Interviewer: The target is the uncharacterized protein AF_0758 from Archaeoglobus fulgidus.

Target sequence: NTMTEDMKRSVMSQSLEQSFKKIQYIIHSVSFGEVPSQAVEIELQGGTLTLDKSDPEFIVAFVNYTETNPSNLPCGRVPNSVPLCINLSTGRLYTACTHTGYNFSACTLNHTIGKIVYRYKDWFLTLEAGSVFSKYSNQDYSKLLYEPRILYNATLSTPGKRFLVMTIPLLDGELSIGGSGRFRFVLNEGNSNVSLISVSNLGQDFNDAYVILRGTENKDAWCRFFERSGDVFNTTLDDTKTSYRRCSNSENAMASIKLSNVHEIIVIFRQVLFST

Starting minibinder: SDRYEIRVRTNDPRLARVIAMEIQYLAFVMGYEVTIMFEGDEVRIRFRGDPDELEEFLDAIRYIAQRYAKKLAWYLGKPTPEITVTVHTEDS

Computed backbone of the complex, before any changes:
Amino acid sequence: NTMTEDMKRSVMSQSLEQSFKKIQYIIHSVSFGEVPSQAVEIELQGGTLTLDKSDPEFIVAFVNYTETNPSNLPCGRVPNSVPLCINLSTGRLYTACTHTGYNFSACTLNHTIGKIVYRYKDWFLTLEAGSVFSKYSNQDYSKLLYEPRILYNATLSTPGKRFLVMTIPLLDGELSIGGSGRFRFVLNEGNSNVSLISVSNLGQDFNDAYVILRGTENKDAWCRFFERSGDVFNTTLDDTKTSYRRCSNSENAMASIKLSNVHEIIVIFRQVLFST
Amino acid sequence: SDRYEIRVRTNDPRLARVIAMEIQYLAFVMGYEVTIMFEGDEVRIRFRGDPDELEEFLDAIRYIAQRYAKKLAWYLGKPTPEITVTVHTEDS
């Protein structure tokens, strides 16, 4: 029976992974306005599929390492941002800032972006921030199956300037289905905000920008993904304590990347609504 | 295999960024390794392949560029910008 169980798991996992690839594509089509609504059919094969609107958080922070009062920052230059204190070790945001350890004033964009999770026994498939991950509960590692739509390794013909372009779906609505057989749900276009953050000459007002995904079960996979492009974004894991990336911080389940010399960041947040 | 540089002139630098993101994803799905650069509102994609692969990639790029120019313009309430796609053979 062990060989039969292994064959069933292999067929099941391949089928569910392909279903999640389709869901990823449909989320992009709906979030980008190609279609206003699209139905999805999925065979859950004894597992559950749920929308979790509480995690993860997606944060973009333009940091000033020397300003002690966040309200003194020119956050009007960063559209839709809020002046807050950010702890770069944990990703936590505060209204008051002390310049001790990793706490710094920043203009921040923060969204709870949600995730959908398929679970069957000890196996999880997660879609978050436009990416699909596979993880077994007895492992510390996740596997990135389908990459997000992020452009982070492009260069300008003009030396020393870099870009980041991201589309981040905000997952909302209701989804809680499970069992055997074929299930149907609908993805609908929500009220999406197009956020363009175009910040030239960061060095006078801001030292660095950070992109942080906080509250993810897939931090190691996110970190490996970011590290593959680290040279382009000047990502560092140095000991200065002003630019630290925490890939294995289990307390906060955080992945982050430091963006130095960034010419332009374009982040597009688009709401997608699940309904059954 | 030959080296090519595909140039996508968008007449809108913001559109160039979004189109470049989609082309990078397309390259990933098609199994192509690319290097993407910008010169103003022009996306420059360095690609190595044979002529059949180039034609397939160009067709997909033209489709994506036209589609996203229309969709983005519609979303933003702006006229659809003209998109031009050209190919240049890179000297090695």

How does this design sit?

Designer: Its first helix lies across the target's strands, with V18 and M21 on largely hydrophobic surface. Its second strand pairs with target T155, while Y68 and Y75 on its second helix reach target F32 and V194, respectively. Every structure and outcome here is computed, with no experimental confirmation.

Interviewer: How does a variant with V18L and K71R fare against the start?

Designer: It is predicted to fare better and becomes the current lead. On the first helix, L18 touches target I268, as valine does. On the second, K71 only grazes target G33, whereas arginine rests against F32 and G33 and hydrogen-bonds to the G33 backbone. That added grip may help, but neither change is tested alone.

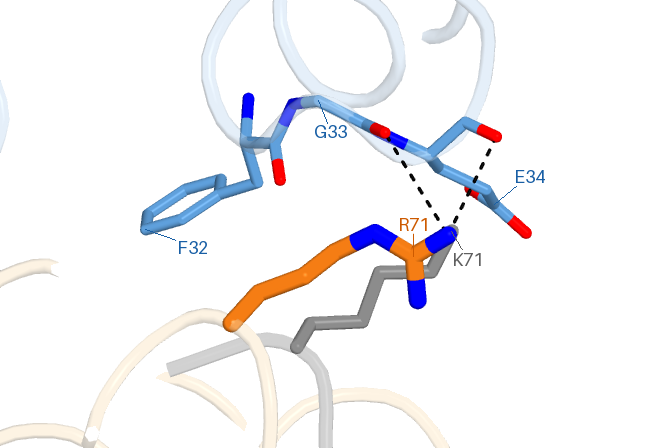
K71R beside target F32, G33 and E34, with the old side chain gray, the new one orange and target residues blue. These views use one predicted model apiece and draw its polar contacts as dashes; a bond that most other predictions lack is treated as absent in the text.

Interviewer: Is the Y25D variant a weaker or stronger partner?

Designer: Far weaker, the prediction suggests. Binder Y25, on the first helix, hydrogen-bonds to target Q24 and lies against R149. With aspartate, no reliable placement emerges. A short, charged side chain probably cannot replace the ring's reach and surface.

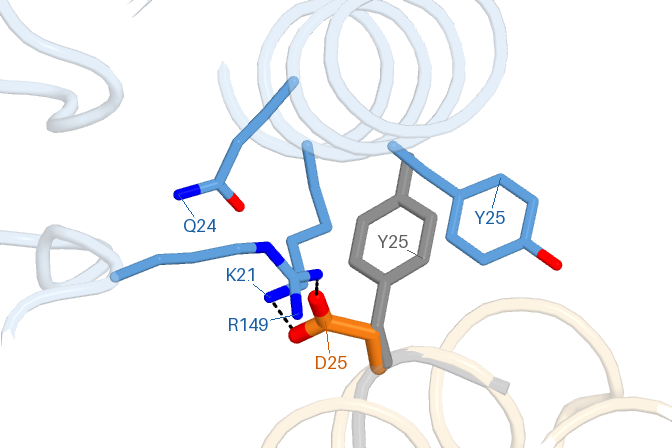
Y25D with target K21, Q24, Y25 and R149, the old binder overlaid on the new pose.

Interviewer: If we introduce Y25E, should we expect improvement?

Designer: No, expect a steep decline, again without a dependable pose. Glutamate reaches farther than aspartate, yet neither acid appears to substitute for tyrosine's packing and hydrogen bond, even with the target's positive R149 nearby.

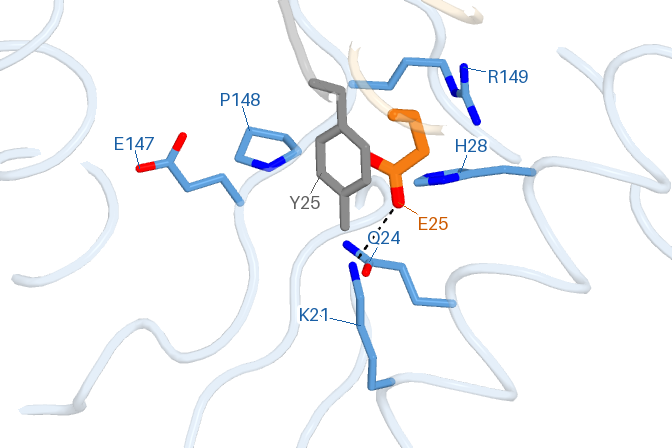
Y25E with target Q24, H28, E147 and R149.

Interviewer: How does R67Y compare with the current lead?

Designer: It fares far worse in the prediction. From the second helix, R67 hydrogen-bonds to target Y25 and S29 and forms a salt bridge with E34. Tyrosine leaves the binder's position uncertain, plausibly because it lacks the charge and multiple donors this polar patch accepts.

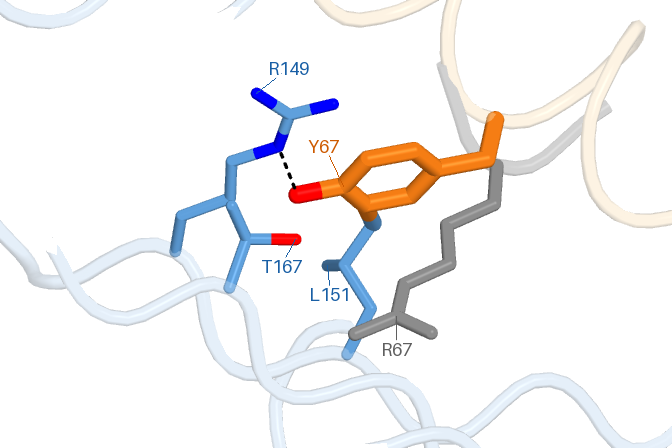
R67Y with target R149, L151 and T167, the old binder overlaid on the new pose.

Interviewer: Does M21L make a weaker or stronger partner?

Designer: A far stronger one, as modelled, and it becomes the current lead. Leucine keeps methionine's contacts with target R149, I150, L151, V165 and M166 and adds T167. Its branched, less flexible side chain may fit this patch more snugly. Elsewhere, binder Y68 gains a hydrogen bond to target S29 and binder Y75 meets target I268, although binder I36 loses its backbone bond to target T155.

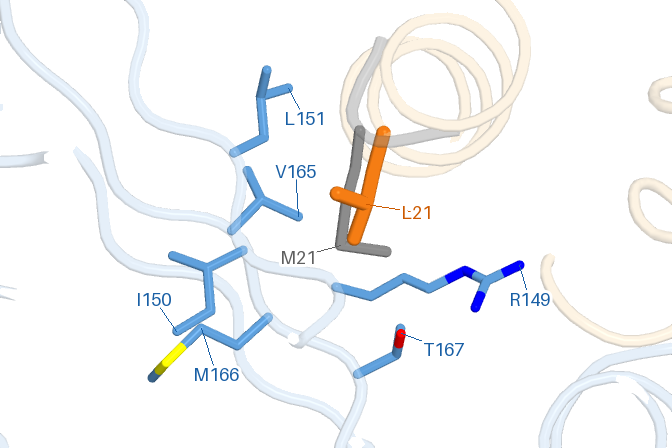
M21L among target R149, I150, L151, V165, M166 and T167.

Interviewer: Should we expect a gain from R14W, F28H, Y63I and Y75E together?

Designer: No, expect a large decline. Binder Y75 sits against target F32, I268 and R270, hydrogen-bonding to R270 and the S31 backbone. Glutamate trades this for a salt bridge with R270, close to the target's like-charged E189. Binder W14 adds target I197 and S198 to arginine's I266 contact, binder H28 brushes target E147, and I63 loses a faint touch on target Y25. Lost aromatic packing at 75 is a plausible cause, but it is not isolated.

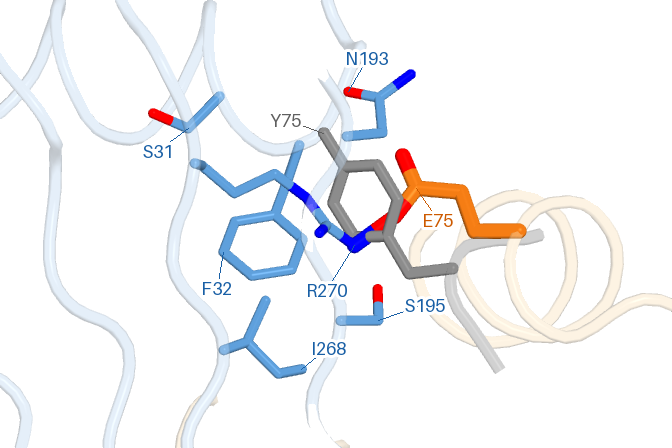
Y75E with target S31, F32, I268 and R270.

Interviewer: How does the variant with L18I, W74T and L76Y fare?

Designer: Far worse by prediction, with no trustworthy pose. In the current lead, L18 nestles against target V165, I266 and I268, and L76, on the second helix, meets target L196. Binder W74 has no consistent contact. Different branching at 18 or extra bulk at 76 could spoil the fit.

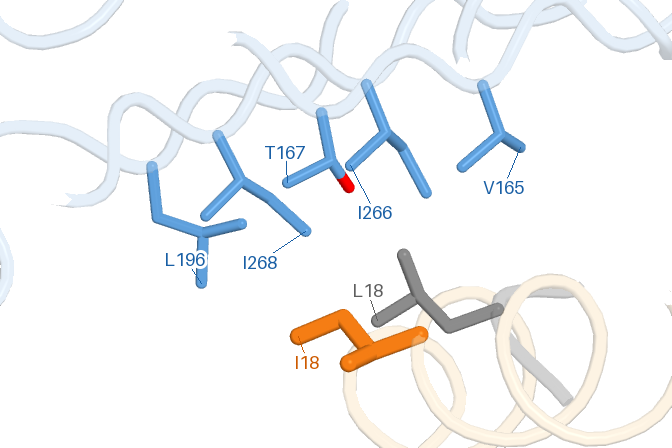
L18I with target V165, L196, I266 and I268.

Interviewer: Is a variant with R17H, L18F and R67Y weaker or stronger?

Designer: Much weaker, the prediction says, and its placement is unresolved. It replaces the first-helix arginine that pairs with target E264, enlarges the hydrophobic residue at 18, and removes the arginine bonding to target Y25 and S29. R67Y is already damaging alone, so this says little about the other changes.

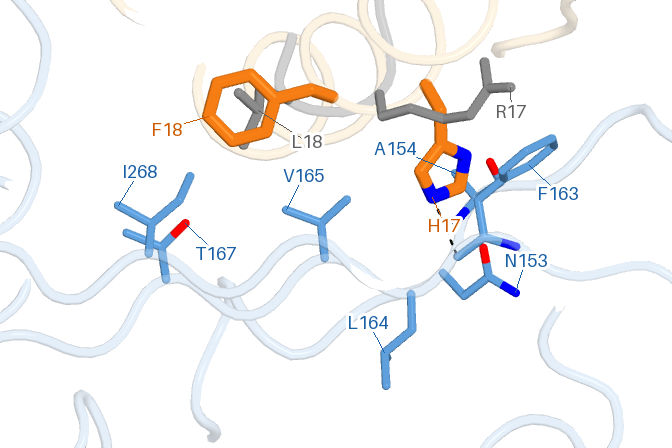
R17H and L18F with target F163, V165, T167 and I268.

Interviewer: If we introduce F28Y, V29Q, M37V and F38I, should the binder improve?

Designer: Yes, improvement is expected, and all four carry forward into the current lead. On the first helix, F28 has no stable contact, but tyrosine, with its added hydroxyl, hydrogen-bonds to the backbone of target L145 and E147. Binder Q29 just reaches target K21. On the second strand, V37 rests on target S157, whereas methionine grazes T155. Binder I38 keeps phenylalanine's packing against target L156 and F163 and adds backbone bonds to T155 and S157. Valine and isoleucine favor strands, which may steady this pairing, though the credit belongs to the group.

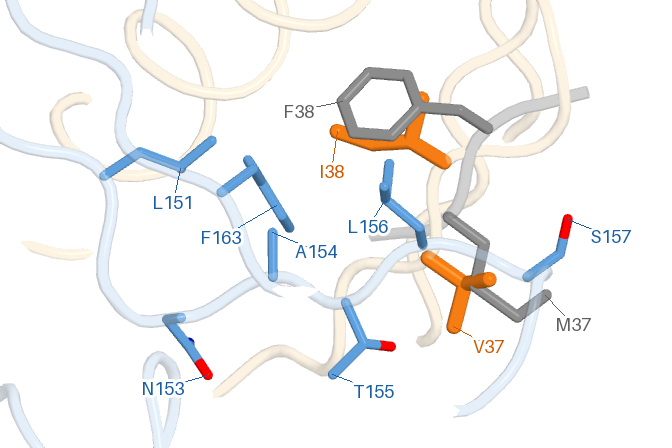
F38I and M37V with target T155, L156, S157 and F163.

Interviewer: How do A20V, Y28F and Q29V fare together?

Designer: Far worse, as computed, with no settled pose. Phenylalanine lacks the hydroxyl that bonds to the target backbone, and V29 removes the glutamine near target K21. Binder A20 only skims target L151, so valine might crowd it. Earlier leads dock with F28 and V29, so the missing hydroxyl is an incomplete explanation.

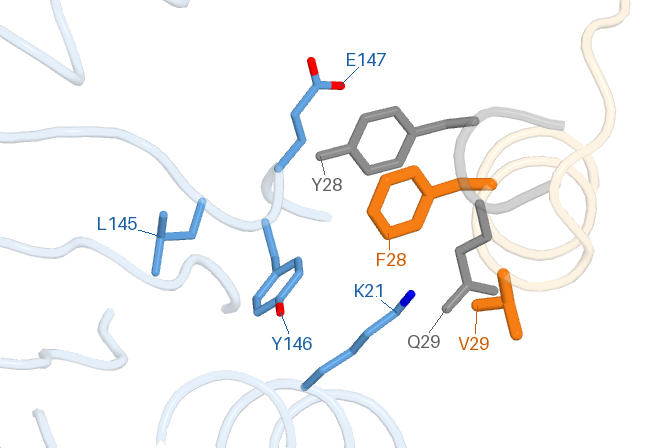
Y28F and Q29V with target K21, L145, Y146 and E147.

Interviewer: Do Y28F and Q29V with I38M give a weaker or stronger partner?

Designer: A far weaker one is predicted, and its position is unclear. Besides giving up the same polar groups, it puts a flexible methionine where isoleucine pairs with the target strand and touches L156 and F163. That might loosen the pairing, but the effects cannot be separated.

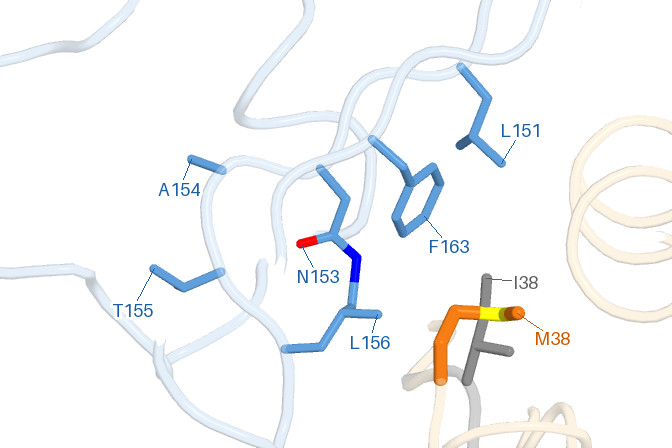
I38M with target A154, T155, L156 and F163.

Interviewer: Should R17V, A20I and R67Q improve the binder?

Designer: No, expect a sharp decline. V17 touches target F163 and V165 but forfeits the E264 salt bridge, and Q67 loses arginine's hydrogen bonds to target Y25 and S29. Binder I20 presses on target L151 more than alanine does, yet binder Q24 loses that contact, and binder I36 loses its hold on target A154 and T155. The new packing seemingly cannot repay those losses.

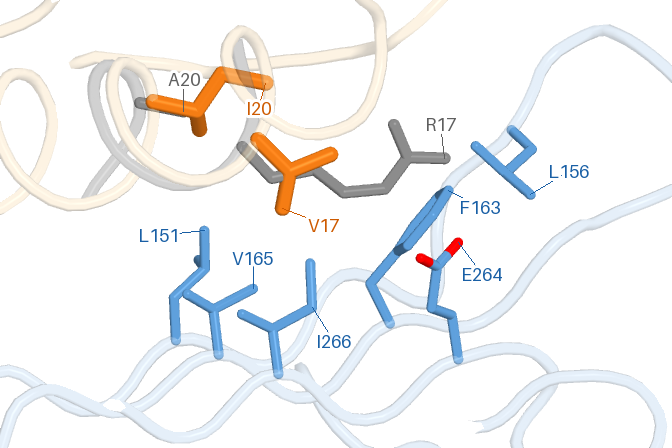
R17V and A20I with target L151, F163, V165 and E264.

Interviewer: How does L21Y fare against the current lead?

Designer: It is predicted to fare far worse, without a convincing pose. Leucine fits among target R149, I150, L151, V165 and M166. Since methionine also fits there, tyrosine's rigid ring and polar tip are probably too much for the space.

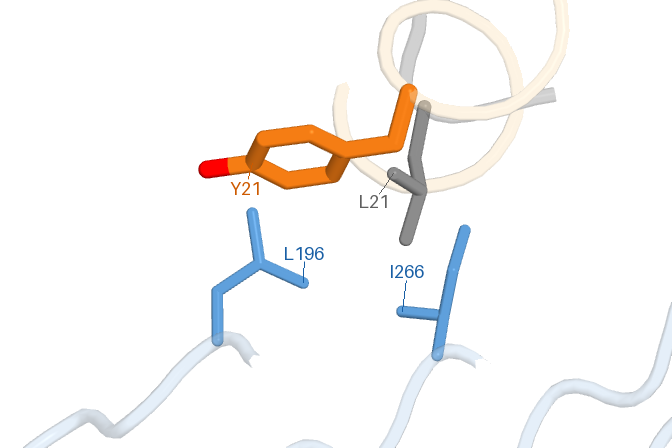
L21Y with target L196 and I266, the old binder overlaid on the new pose.

Interviewer: Is the variant with L18Y, Y28F and Q29V weaker or stronger?

Designer: Far weaker, as modelled, and it cannot be placed reliably. Tyrosine may crowd leucine's site against target V165, I266 and I268, but the polar groups at binder positions 28 and 29 disappear too, so the cause stays open.

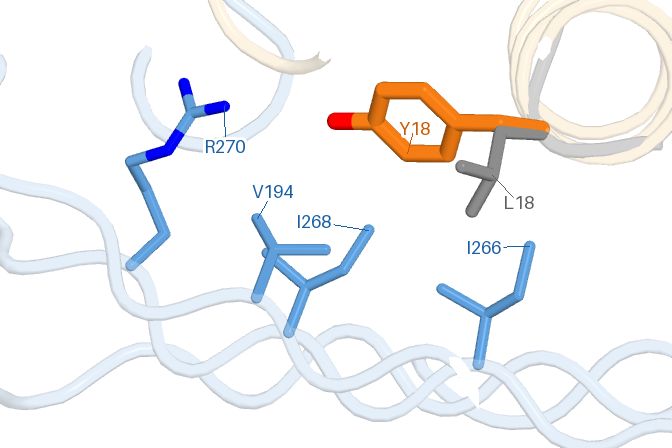
L18Y with target V194, I266, I268 and R270, the old binder overlaid on the new pose.

Interviewer: Which design ranks best overall?

Designer: The one carrying V18L, M21L, F28Y, V29Q, M37V, F38I and K71R. It is predicted to be far better than the start, with a confidently modelled interface.

Its sequence: SDRYEIRVRTNDPRLARLIALEIQYLAYQMGYEVTIVIEGDEVRIRFRGDPDELEEFLDAIRYIAQRYAKRLAWYLGKPTPEITVTVHTEDS

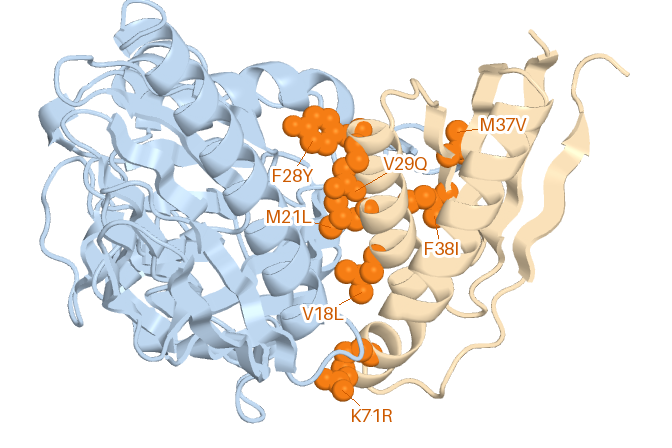
The final complex, with the target pale blue, the binder pale orange and side chains that differ from the start as orange spheres.

Interviewer: What does this target want from a binder?

Designer: The predictions favor medium-sized aliphatic side chains over the target's L151, V165, I266 and I268: leucine at binder position 21 most clearly, and probably at 18. Around them, they favor tyrosine at 25 against target R149 and arginine at 67 against the target's helix.

With support only from grouped changes, they also favor binder R17 facing target E264, R71 and Y75 beside target F32, Y28 reaching the target backbone, and strand-forming residues at 37 and 38. They argue against acids at 25 and tyrosine at 21 or 67, and more tentatively against aromatics at 18 or glutamate at 75.